# Shaping an antibody against a Pseudoalteromonas isochorismatase

The target is isochorismatase from Pseudoalteromonas: MSKLNETEIKKQLSDLMPFHQGEIHDSDNLIALGLDSMSILKLLNQWRSRGADVSFSALVEEPTLAAWKNKLLS

The starting antibody Fv, numbered sequentially along each chain: VH: EVHLQQSGPELVKPGASVKMSCKTSGYTFTYYVMHWMKQSHGKSLEWIGGILPLYGATTYNQKFKVRATLTVGRSSSTAYMDLRSLTSEDSAVYYCVRLDYEDPEDGDVWGAGTTVTVSS VL: DIVLTQSPGSLTVSLGQRATISCRASESVDFYGLNYLHWYQQKPGQSPKLLIYRASNLSFGIPARFNGSGSGTDFALTINPVEADDVATYFCQQSLQSTLTFGGGTKLEIK

Modelled complex:
């Protein structure tokens, strides 16, 4: 059973932000980089299907890779 | 429980604007996207756009982007849609919707709709 | 935009029979193994009601006689057995893309 990891999270984010170029940094505001709310919901659904226990409100409250890694990978 | 209270019907002339409201209760308004849908009589639904109240972040259907503006009043937990330059093709029922793909146990929550009639 | 084509446009069945409604998407609605195709029921004068989310999951309070199936571009809603309360129009809807789109609808009638 493969656990979710940072490389996979970054790939999923990149797939949903086709106009963003370059690396996604831990402190970047993902909404400001172009990740829309429906994309966040798709990520949340996929992550929950793999056992993650995180809410939509938790993700949008702190929309950074750092915050999301803490909620997903701990 | 979650409730979406939409403003009453509008009868307007071509070229006018309408601003309709959707007052929410029973959930944390700022954390969930509010969507707006159009349904002409006897037809399917068209998505107009969505707004995340926490940041005011909007996504619009390109078809409506020039004429529709989504806003929120966070302190009143109310979403608004302003639709401009109305024609007879805008005569429809307009719904506000909280789509809840996050929590399937609650399902979607739909307002009862605001009927807009554009007559010359 | 993803175009959803429903068939048939209308369907007449006897009580207790099986009804099947199809929805075809112009491009896949899959995201990492989840299919973002949903089914709604709408009775005259009412708001739409979610029946099935992500292809095959029953929404809260929806009876098990409603069943969703399919993946990728081809989906179906099956109602078995059809009951009088099922007279309505049924829509598929996709949320894979930010621009949400709906199928044209299928009216279910009972003879």
């Amino acid at each position: 059973m493969s656990k979710l990891n940072e490389t996979e999270i970054k790939k999923q984010l990149s797939d949903l932000m086709p106009f963003h170029q370059g690396e996604i940094h831990d402190s970047d505001n993902l909404i400001a980089l172009g990740l829309d709310s429906m994309s966040i919901l798709k990520l949340l659904n996929q992550w929950r299907s793999r056992g993650a226990d995180v809410s939509f409100s938790a993700l949008v409250e702190e929309p950074t890779l750092a915050a999301w890694k803490n909620k997903l990978l701990s | 429980e979650v409730h979406l209270q939409q403003s009453g019907p509008e009868l307007v002339k071509p070229g006018a604007s309408v601003k309709m409201s959707c007052k929410t209760s029973g959930y944390t308004f700022t954390y969930y996207v509010m969507h707006w849908m159009k349904q002409s009589h006897g037809k399917s639904l068209e998505w107009i756009g969505g707004i995340l109240p926490l940041y005011g972040a909007t996504t619009y259907n390109q078809k409506f982007k020039v004429r529709a503006t989504l806003t929120v009043g966070r302190s009143s937990s109310t979403a608004y849609m302003d639709l401009r330059s109305l024609t007879s093709e805008d005569s429809a029922v307009y719904y506000c919707v909280r789509l809840d793909y996050e929590d399937p146990e609650d399902g979607d929550v739909w307002g009862a709709g605001t009927t807009v009639t554009v007559s010359s | 935009d993803i175009v959803l084509t429903q068939s048939p446009g209308s369907l007449t069945v006897s009580l207790g029979q099986r009804a099947t409604i199809s929805c075809r998407a112009s491009e896949s609605v899959d995201f990492y193994g989840l299919n973002y195709l949903h089914w709604y029921q709408q009775k005259p004068g009412q708001s739409p009601k979610l029946l099935i989310y992500r292809a095959s999951n029953l929404s809260f309070g929806i009876p098990a006689r409603f069943n969703g199936s399919g993946s990728g571009t081809d989906f179906a809603l099956t109602i078995n057995p059809v009951e009088a309360d099922d007279v309505a129009t049924y829509f598929c809807q996709q949320s894979l893309q930010s621009t949400l789109t709906f199928g044209g609808g299928t009216k279910l009638e009972i003879k």

All structures and outcomes here are computed predictions, untested by experiment.

## The CDR1 aromatics and their neighbours

What happens with heavy Tyr31Phe and light Tyr32Ala? Heavy Tyr31 touches target Ser57 and hydrogen-bonds to Glu61; light Tyr32 touches target Gln12 and Gln46 and bonds to Asp15.

Prediction: The modelled interface deteriorates. Heavy Phe31 keeps both neighbours, while light Ala32 reaches only target Gln46. Both hydrogen bonds disappear, which may explain the decline.

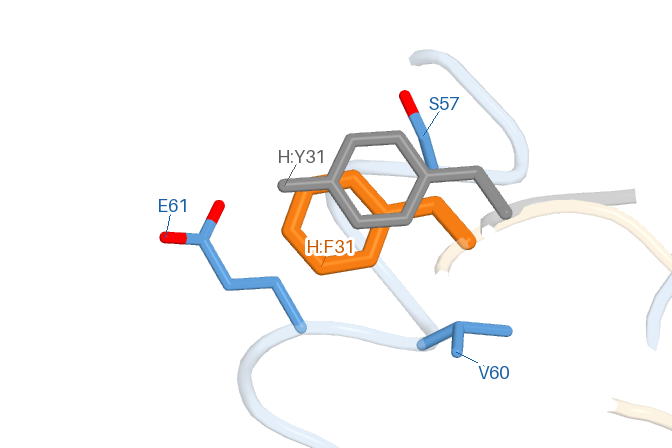
Heavy Tyr31Phe, old side chain gray and new orange, with target Ser57, Val60 and Glu61 in blue. These views use one predicted model apiece and draw its polar contacts as dashes; only those that persist from model to model count as bonds in the text.

What if heavy Tyr31Phe comes with light Phe31Val? The light-chain ring rests against target Leu16, Lys42 and Leu43.

Prediction: Predicted affinity is much lower, and no reliable binding pose emerges. Valine may be too short for this nonpolar patch, though the heavy chain also loses a hydroxyl.

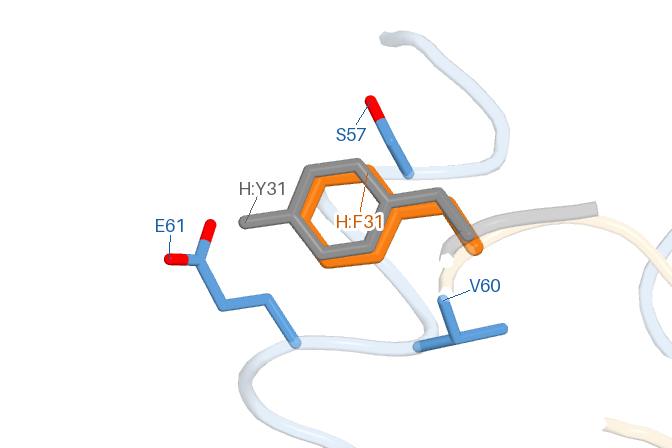
Heavy Tyr31Phe, superimposed on the parent's pose, near target Ser57, Val60 and Glu61.

How do heavy Tyr101Trp, light Phe31Tyr and light Ser98Lys fare? Besides that light-chain ring, they replace a tyrosine touching target Met38 and Leu41 and a serine bonded to target Asp36.

Prediction: The trio is predicted to be very harmful. The antibody cannot be placed with confidence, so contacts offer no explanation, though larger side chains could cause crowding.

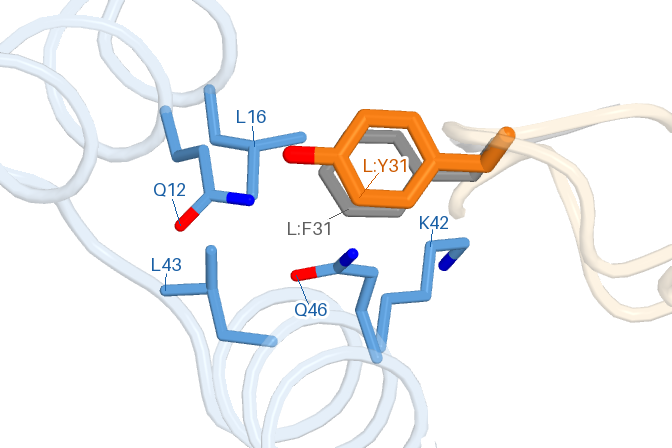
Light Phe31Tyr beside target Leu16, Lys42 and Leu43.

What about heavy Tyr101Ser, light Tyr32Asp and light Leu96Tyr? The two tyrosines cover target Met38 and Leu41, and Gln12 and Gln46, respectively; the leucine's backbone bonds to target Lys42.

Prediction: This variant is predicted to destabilize the complex. The backbone bond survives, but serine and aspartate only graze the target, suggesting a cost from lost packing.

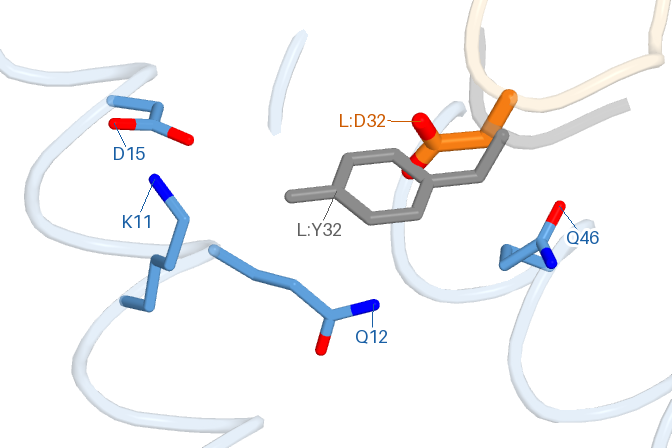
Light Tyr32Asp with target Gln12, Asp15 and Gln46.

## Heavy CDR2 and CDR3, and the light-chain edge

What do heavy Tyr55Trp and heavy Glu102Asp do? The tyrosine touches target Ile31 and Pro63 and bonds to the Val60 and Glu61 backbones. The glutamate contacts target Leu44 and Phe56 and forms a salt bridge with Arg48.

Prediction: The modelled interface improves, and this becomes the parent sequence. Tryptophan keeps the packing and the bond to target Val60; aspartate keeps the bridge and trades target Leu44 for Ser55. A broader ring or shorter acid may fit more snugly.

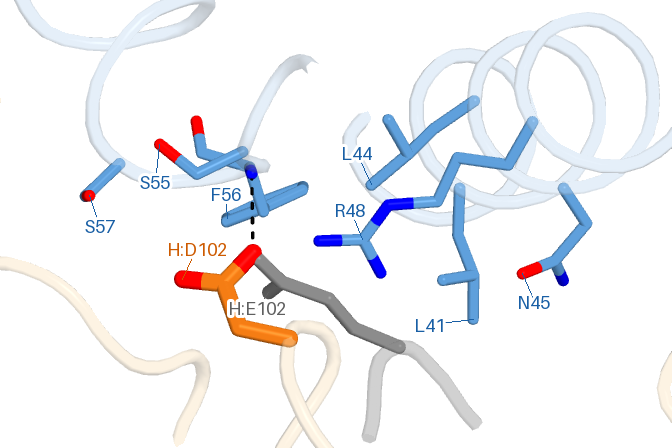
Heavy Glu102Asp among target Leu44, Arg48, Ser55 and Phe56.

How do light Phe31Ile and light Tyr32Leu compare? The first ring meets target Leu16, Lys42 and Leu43, the second Gln12 and Gln46.

Prediction: Predicted affinity is far lower. Leucine touches only target Gln46, which isoleucine merely brushes. Uncovering the nonpolar patch is a likely cause.

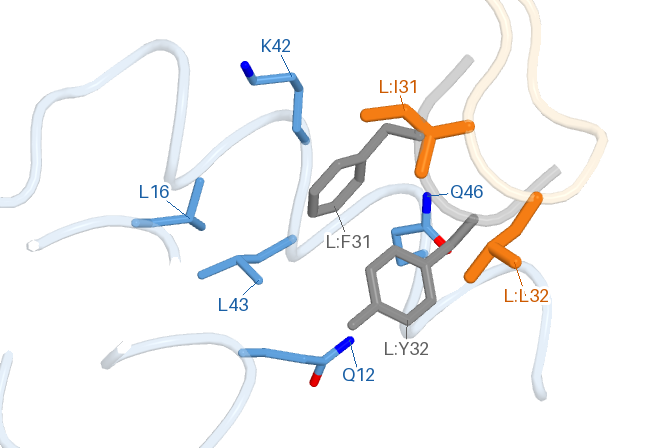
Light Phe31Ile and Tyr32Leu facing target Leu16, Lys42, Leu43 and Gln46.

What follows from heavy Leu52Arg and light Tyr36Val? The leucine contacts target Val60; the tyrosine lies against target Lys42, bonding to its backbone and to Asn45.

Prediction: The pair is predicted to destabilize the complex severely, leaving no dependable pose. Charge beside a nonpolar surface, the missing tyrosine, or both could be responsible.

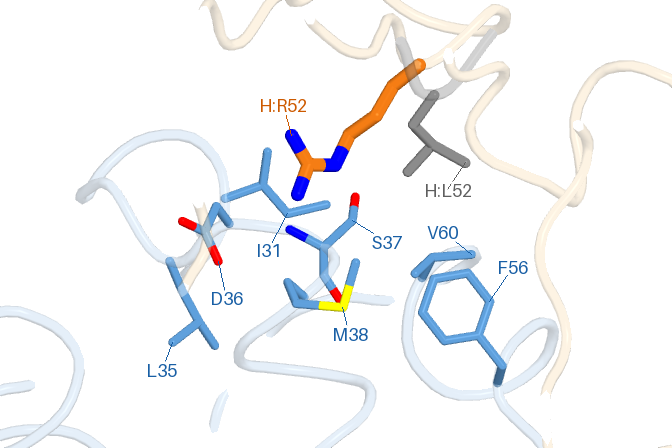
Heavy Leu52Arg, overlaid on the parent's pose, near target Ile31, Asp36 and Val60.

What about heavy Trp55Leu with light Tyr32Asn? The tryptophan engages target Ile31, Val60 and Pro63, and the tyrosine target Gln12 and Gln46.

Prediction: These mutations are predicted to be harmful. Asparagine bonds to target Gln46, but leucine retains only target Ile31. The smaller side chains probably cover too little surface.

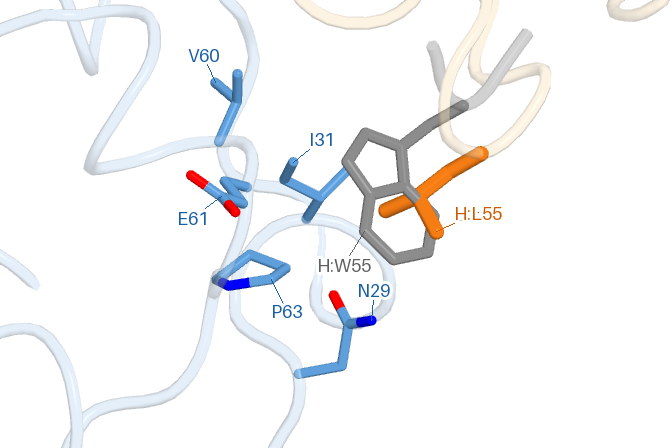
Heavy Trp55Leu beside target Ile31, Val60 and Pro63.

## Around target Met38, Lys42 and Asn45

What comes of heavy Tyr31Lys, light Arg54Ser and light Ser95Trp? The tyrosine bonds to target Glu61, the arginine skims target Asn45, and the serine grazes target Met38 and Lys42.

Prediction: The modelled interface deteriorates. Lysine forms a salt bridge with target Glu61, and tryptophan meets target Met38, Leu41, Lys42 and Asn45. Light Ser54 makes no lasting contact, and light Tyr36 loses its bond to target Asn45, perhaps offsetting those gains.

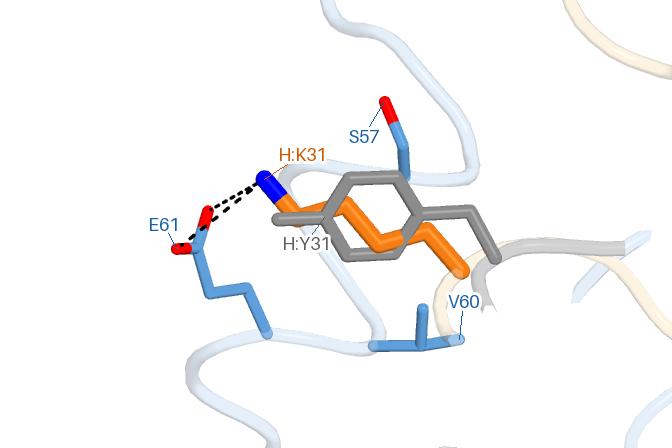
Heavy Tyr31Lys near target Ser57, Val60 and Glu61.

How do heavy Tyr101Glu, light Leu34Phe and light Leu100Gly fare? In the parent sequence, the tyrosine touches target Leu41 and Phe56, and the leucines target Asn45 and Met38, respectively.

Prediction: Predicted affinity is higher, and all three carry forward. Glutamate keeps the tyrosine's partners, phenylalanine adds target Ser49, and glycine releases target Met38. Heavy Asp102 also gains bonds to target Ser57. The additions may help, but no single mutation can be credited.

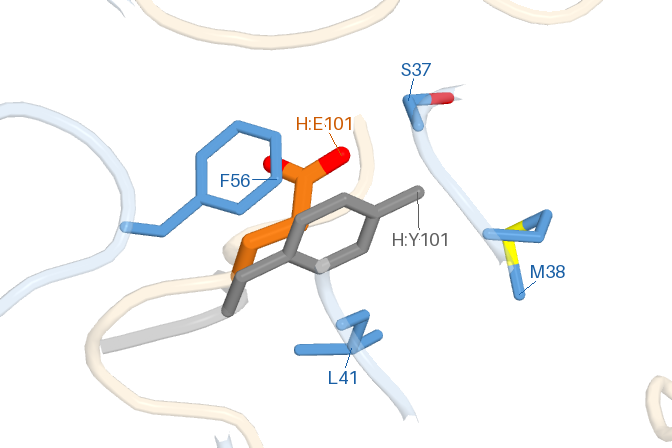
Heavy Tyr101Glu with target Met38, Leu41 and Phe56.

What do heavy Tyr32Arg and light Tyr32Trp change? The heavy tyrosine brushes target Ser57; the light one now rests on target Gln46.

Prediction: This variant is predicted to be harmful. Arginine stays peripheral, while tryptophan shifts to target Glu8, Lys11 and Gln12 and bonds to Asp15. Heavy Asp102 loses its bonds to target Ser57, a possible cost.

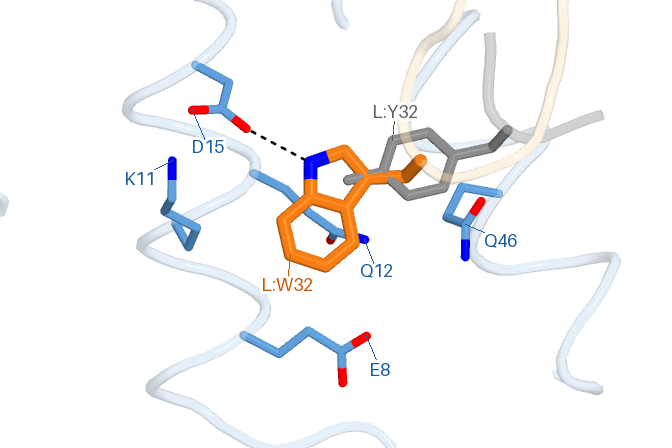
Light Tyr32Trp among target Glu8, Lys11, Gln12, Asp15 and Gln46.

And light Tyr36Ile with light Leu96Tyr? Both original residues engage target Lys42, and the tyrosine also bonds to target Asn45.

Prediction: Predicted affinity is lower. Light Tyr96 preserves the backbone bond, but isoleucine hardly reaches target Lys42 and cannot replace the hydroxyl, which probably matters.

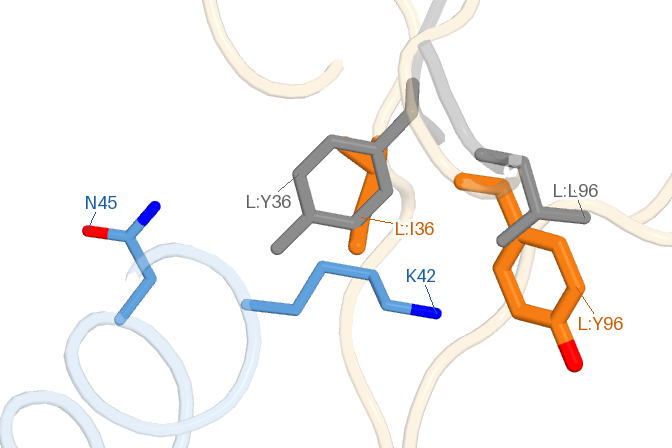
Light Tyr36Ile and Leu96Tyr beside target Lys42 and Asn45.

## The target's Ile31 patch and the flanking loops

What happens with heavy Val33Thr and heavy Leu52Phe? The valine only skims target Ser37 and Phe56, and the leucine touches target Val60.

Prediction: The pair is predicted to stabilize the complex and joins the parent sequence. Threonine settles against target Ser37 and Phe56, while phenylalanine spans target Ile31, Asp36, Ser37, Ile40 and Val60. Together they appear to fill unused space.

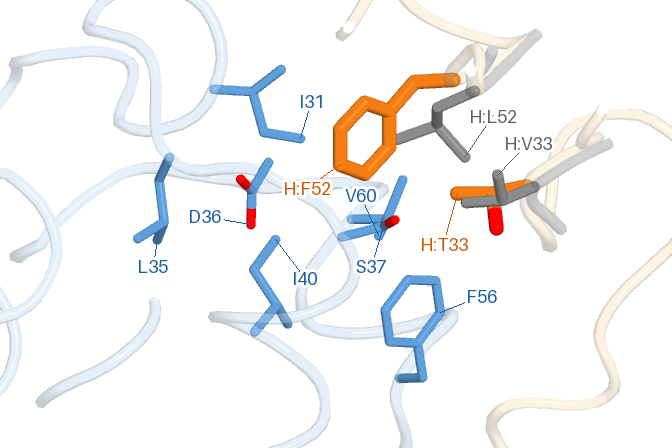
Heavy Leu52Phe and Val33Thr with target Ile31, Ser37, Ile40, Phe56 and Val60.

What about light Leu96Asp with the reversion light Gly100Leu? The leucine's backbone bonds to target Lys42; the glycine has no consistent partner.

Prediction: The modelled interface deteriorates sharply, despite a salt bridge to target Lys42 and renewed contact with Met38. Heavy Thr33 loses its packing and heavy Phe52 loses target Ile40, suggesting a disturbed fit.

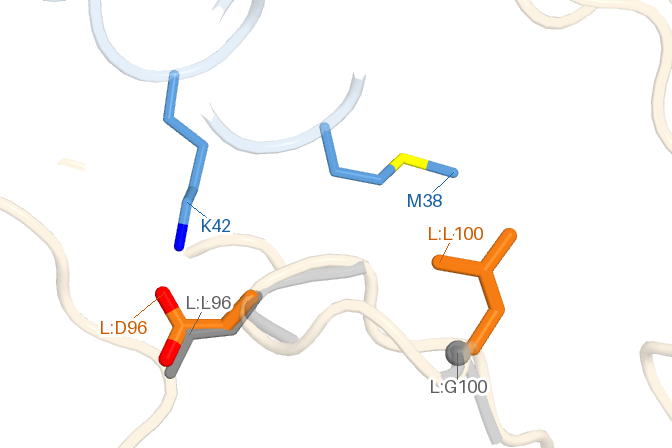
Light Leu96Asp and Gly100Leu near target Met38 and Lys42.

How do light Tyr32Phe and light Tyr36Ala compare? The first tyrosine touches target Gln46, the second target Lys42 and Asn45.

Prediction: Predicted affinity is much lower. Phenylalanine adds target Gln12 and a backbone bond to Gln46, but alanine loses touch with the target. Removing light Tyr36 is the likelier cause, although it is never tested alone.

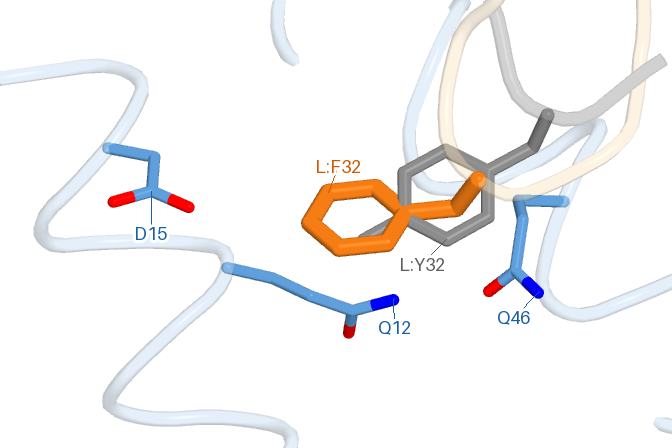
Light Tyr32Phe facing target Gln12, Asp15 and Gln46.

What do heavy Trp55Tyr and light Leu96Phe do? The tryptophan engages target Ile31, Val60 and Pro63, while the leucine's backbone holds target Lys42.

Prediction: The combination is predicted to be very harmful. Tyrosine keeps the tryptophan's contacts, but phenylalanine loses the backbone bond. Packing by heavy Thr33 and Phe52 also recedes, so both chains may contribute.

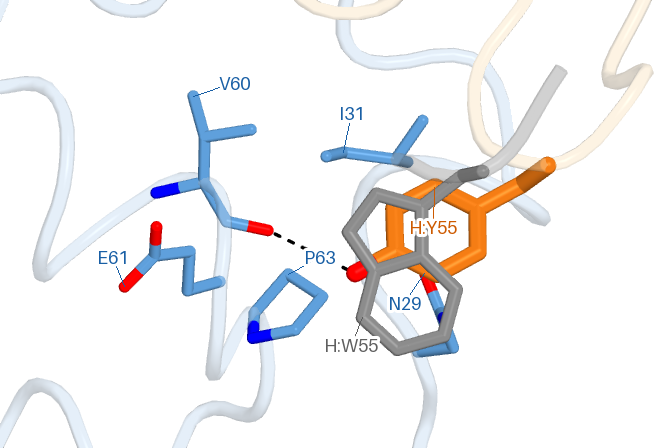
Heavy Trp55Tyr beside target Ile31, Val60 and Pro63.

## What this target wants

The best design has a confidently modelled interface and much higher predicted affinity than the start. It carries heavy Val33Thr, Leu52Phe, Tyr55Trp, Tyr101Glu and Glu102Asp, plus light Leu34Phe and Leu100Gly.

Its sequence: VH: EVHLQQSGPELVKPGASVKMSCKTSGYTFTYYTMHWMKQSHGKSLEWIGGIFPLWGATTYNQKFKVRATLTVGRSSSTAYMDLRSLTSEDSAVYYCVRLDEDDPEDGDVWGAGTTVTVSS VL: DIVLTQSPGSLTVSLGQRATISCRASESVDFYGFNYLHWYQQKPGQSPKLLIYRASNLSFGIPARFNGSGSGTDFALTINPVEADDVATYFCQQSLQSTGTFGGGTKLEIK

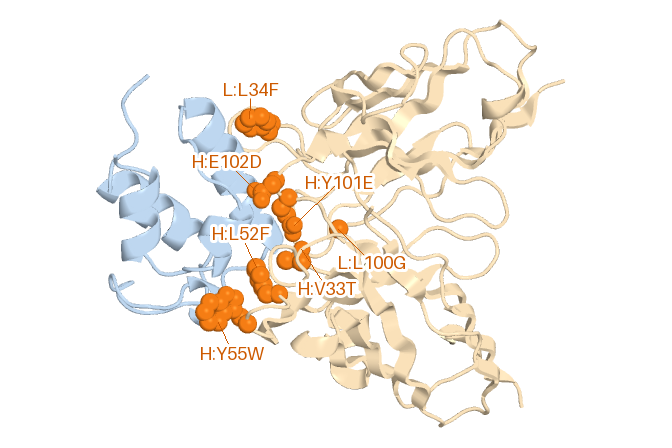
The final complex, target pale blue and antibody pale orange, with mutated side chains as orange spheres.

On the heavy chain, the predictions favor large aromatics at 52 and 55 over target Ile31, Ile40, Val60 and Pro63, with a compact threonine at 33. They also favor heavy Asp102 against target Arg48 and Ser57, heavy Glu101 along target Leu41 and Phe56, and heavy Tyr31 beside target Glu61.

On the light chain, they favor rings: Phe31 on target Leu16 and Lys42, Tyr32 on target Gln46, Phe34 reaching target Ser49, and Tyr36 bonded to target Asn45. Light Leu96 and Ser98 supply hydrogen bonds to target Lys42 and Asp36.

The predictions disfavor shrinking light Phe31, Tyr32 or Tyr36, or heavy Trp55, and adding salt bridges at the expense of existing contacts. Since every variant combines mutations, these preferences are firmer for the combinations than for any single position.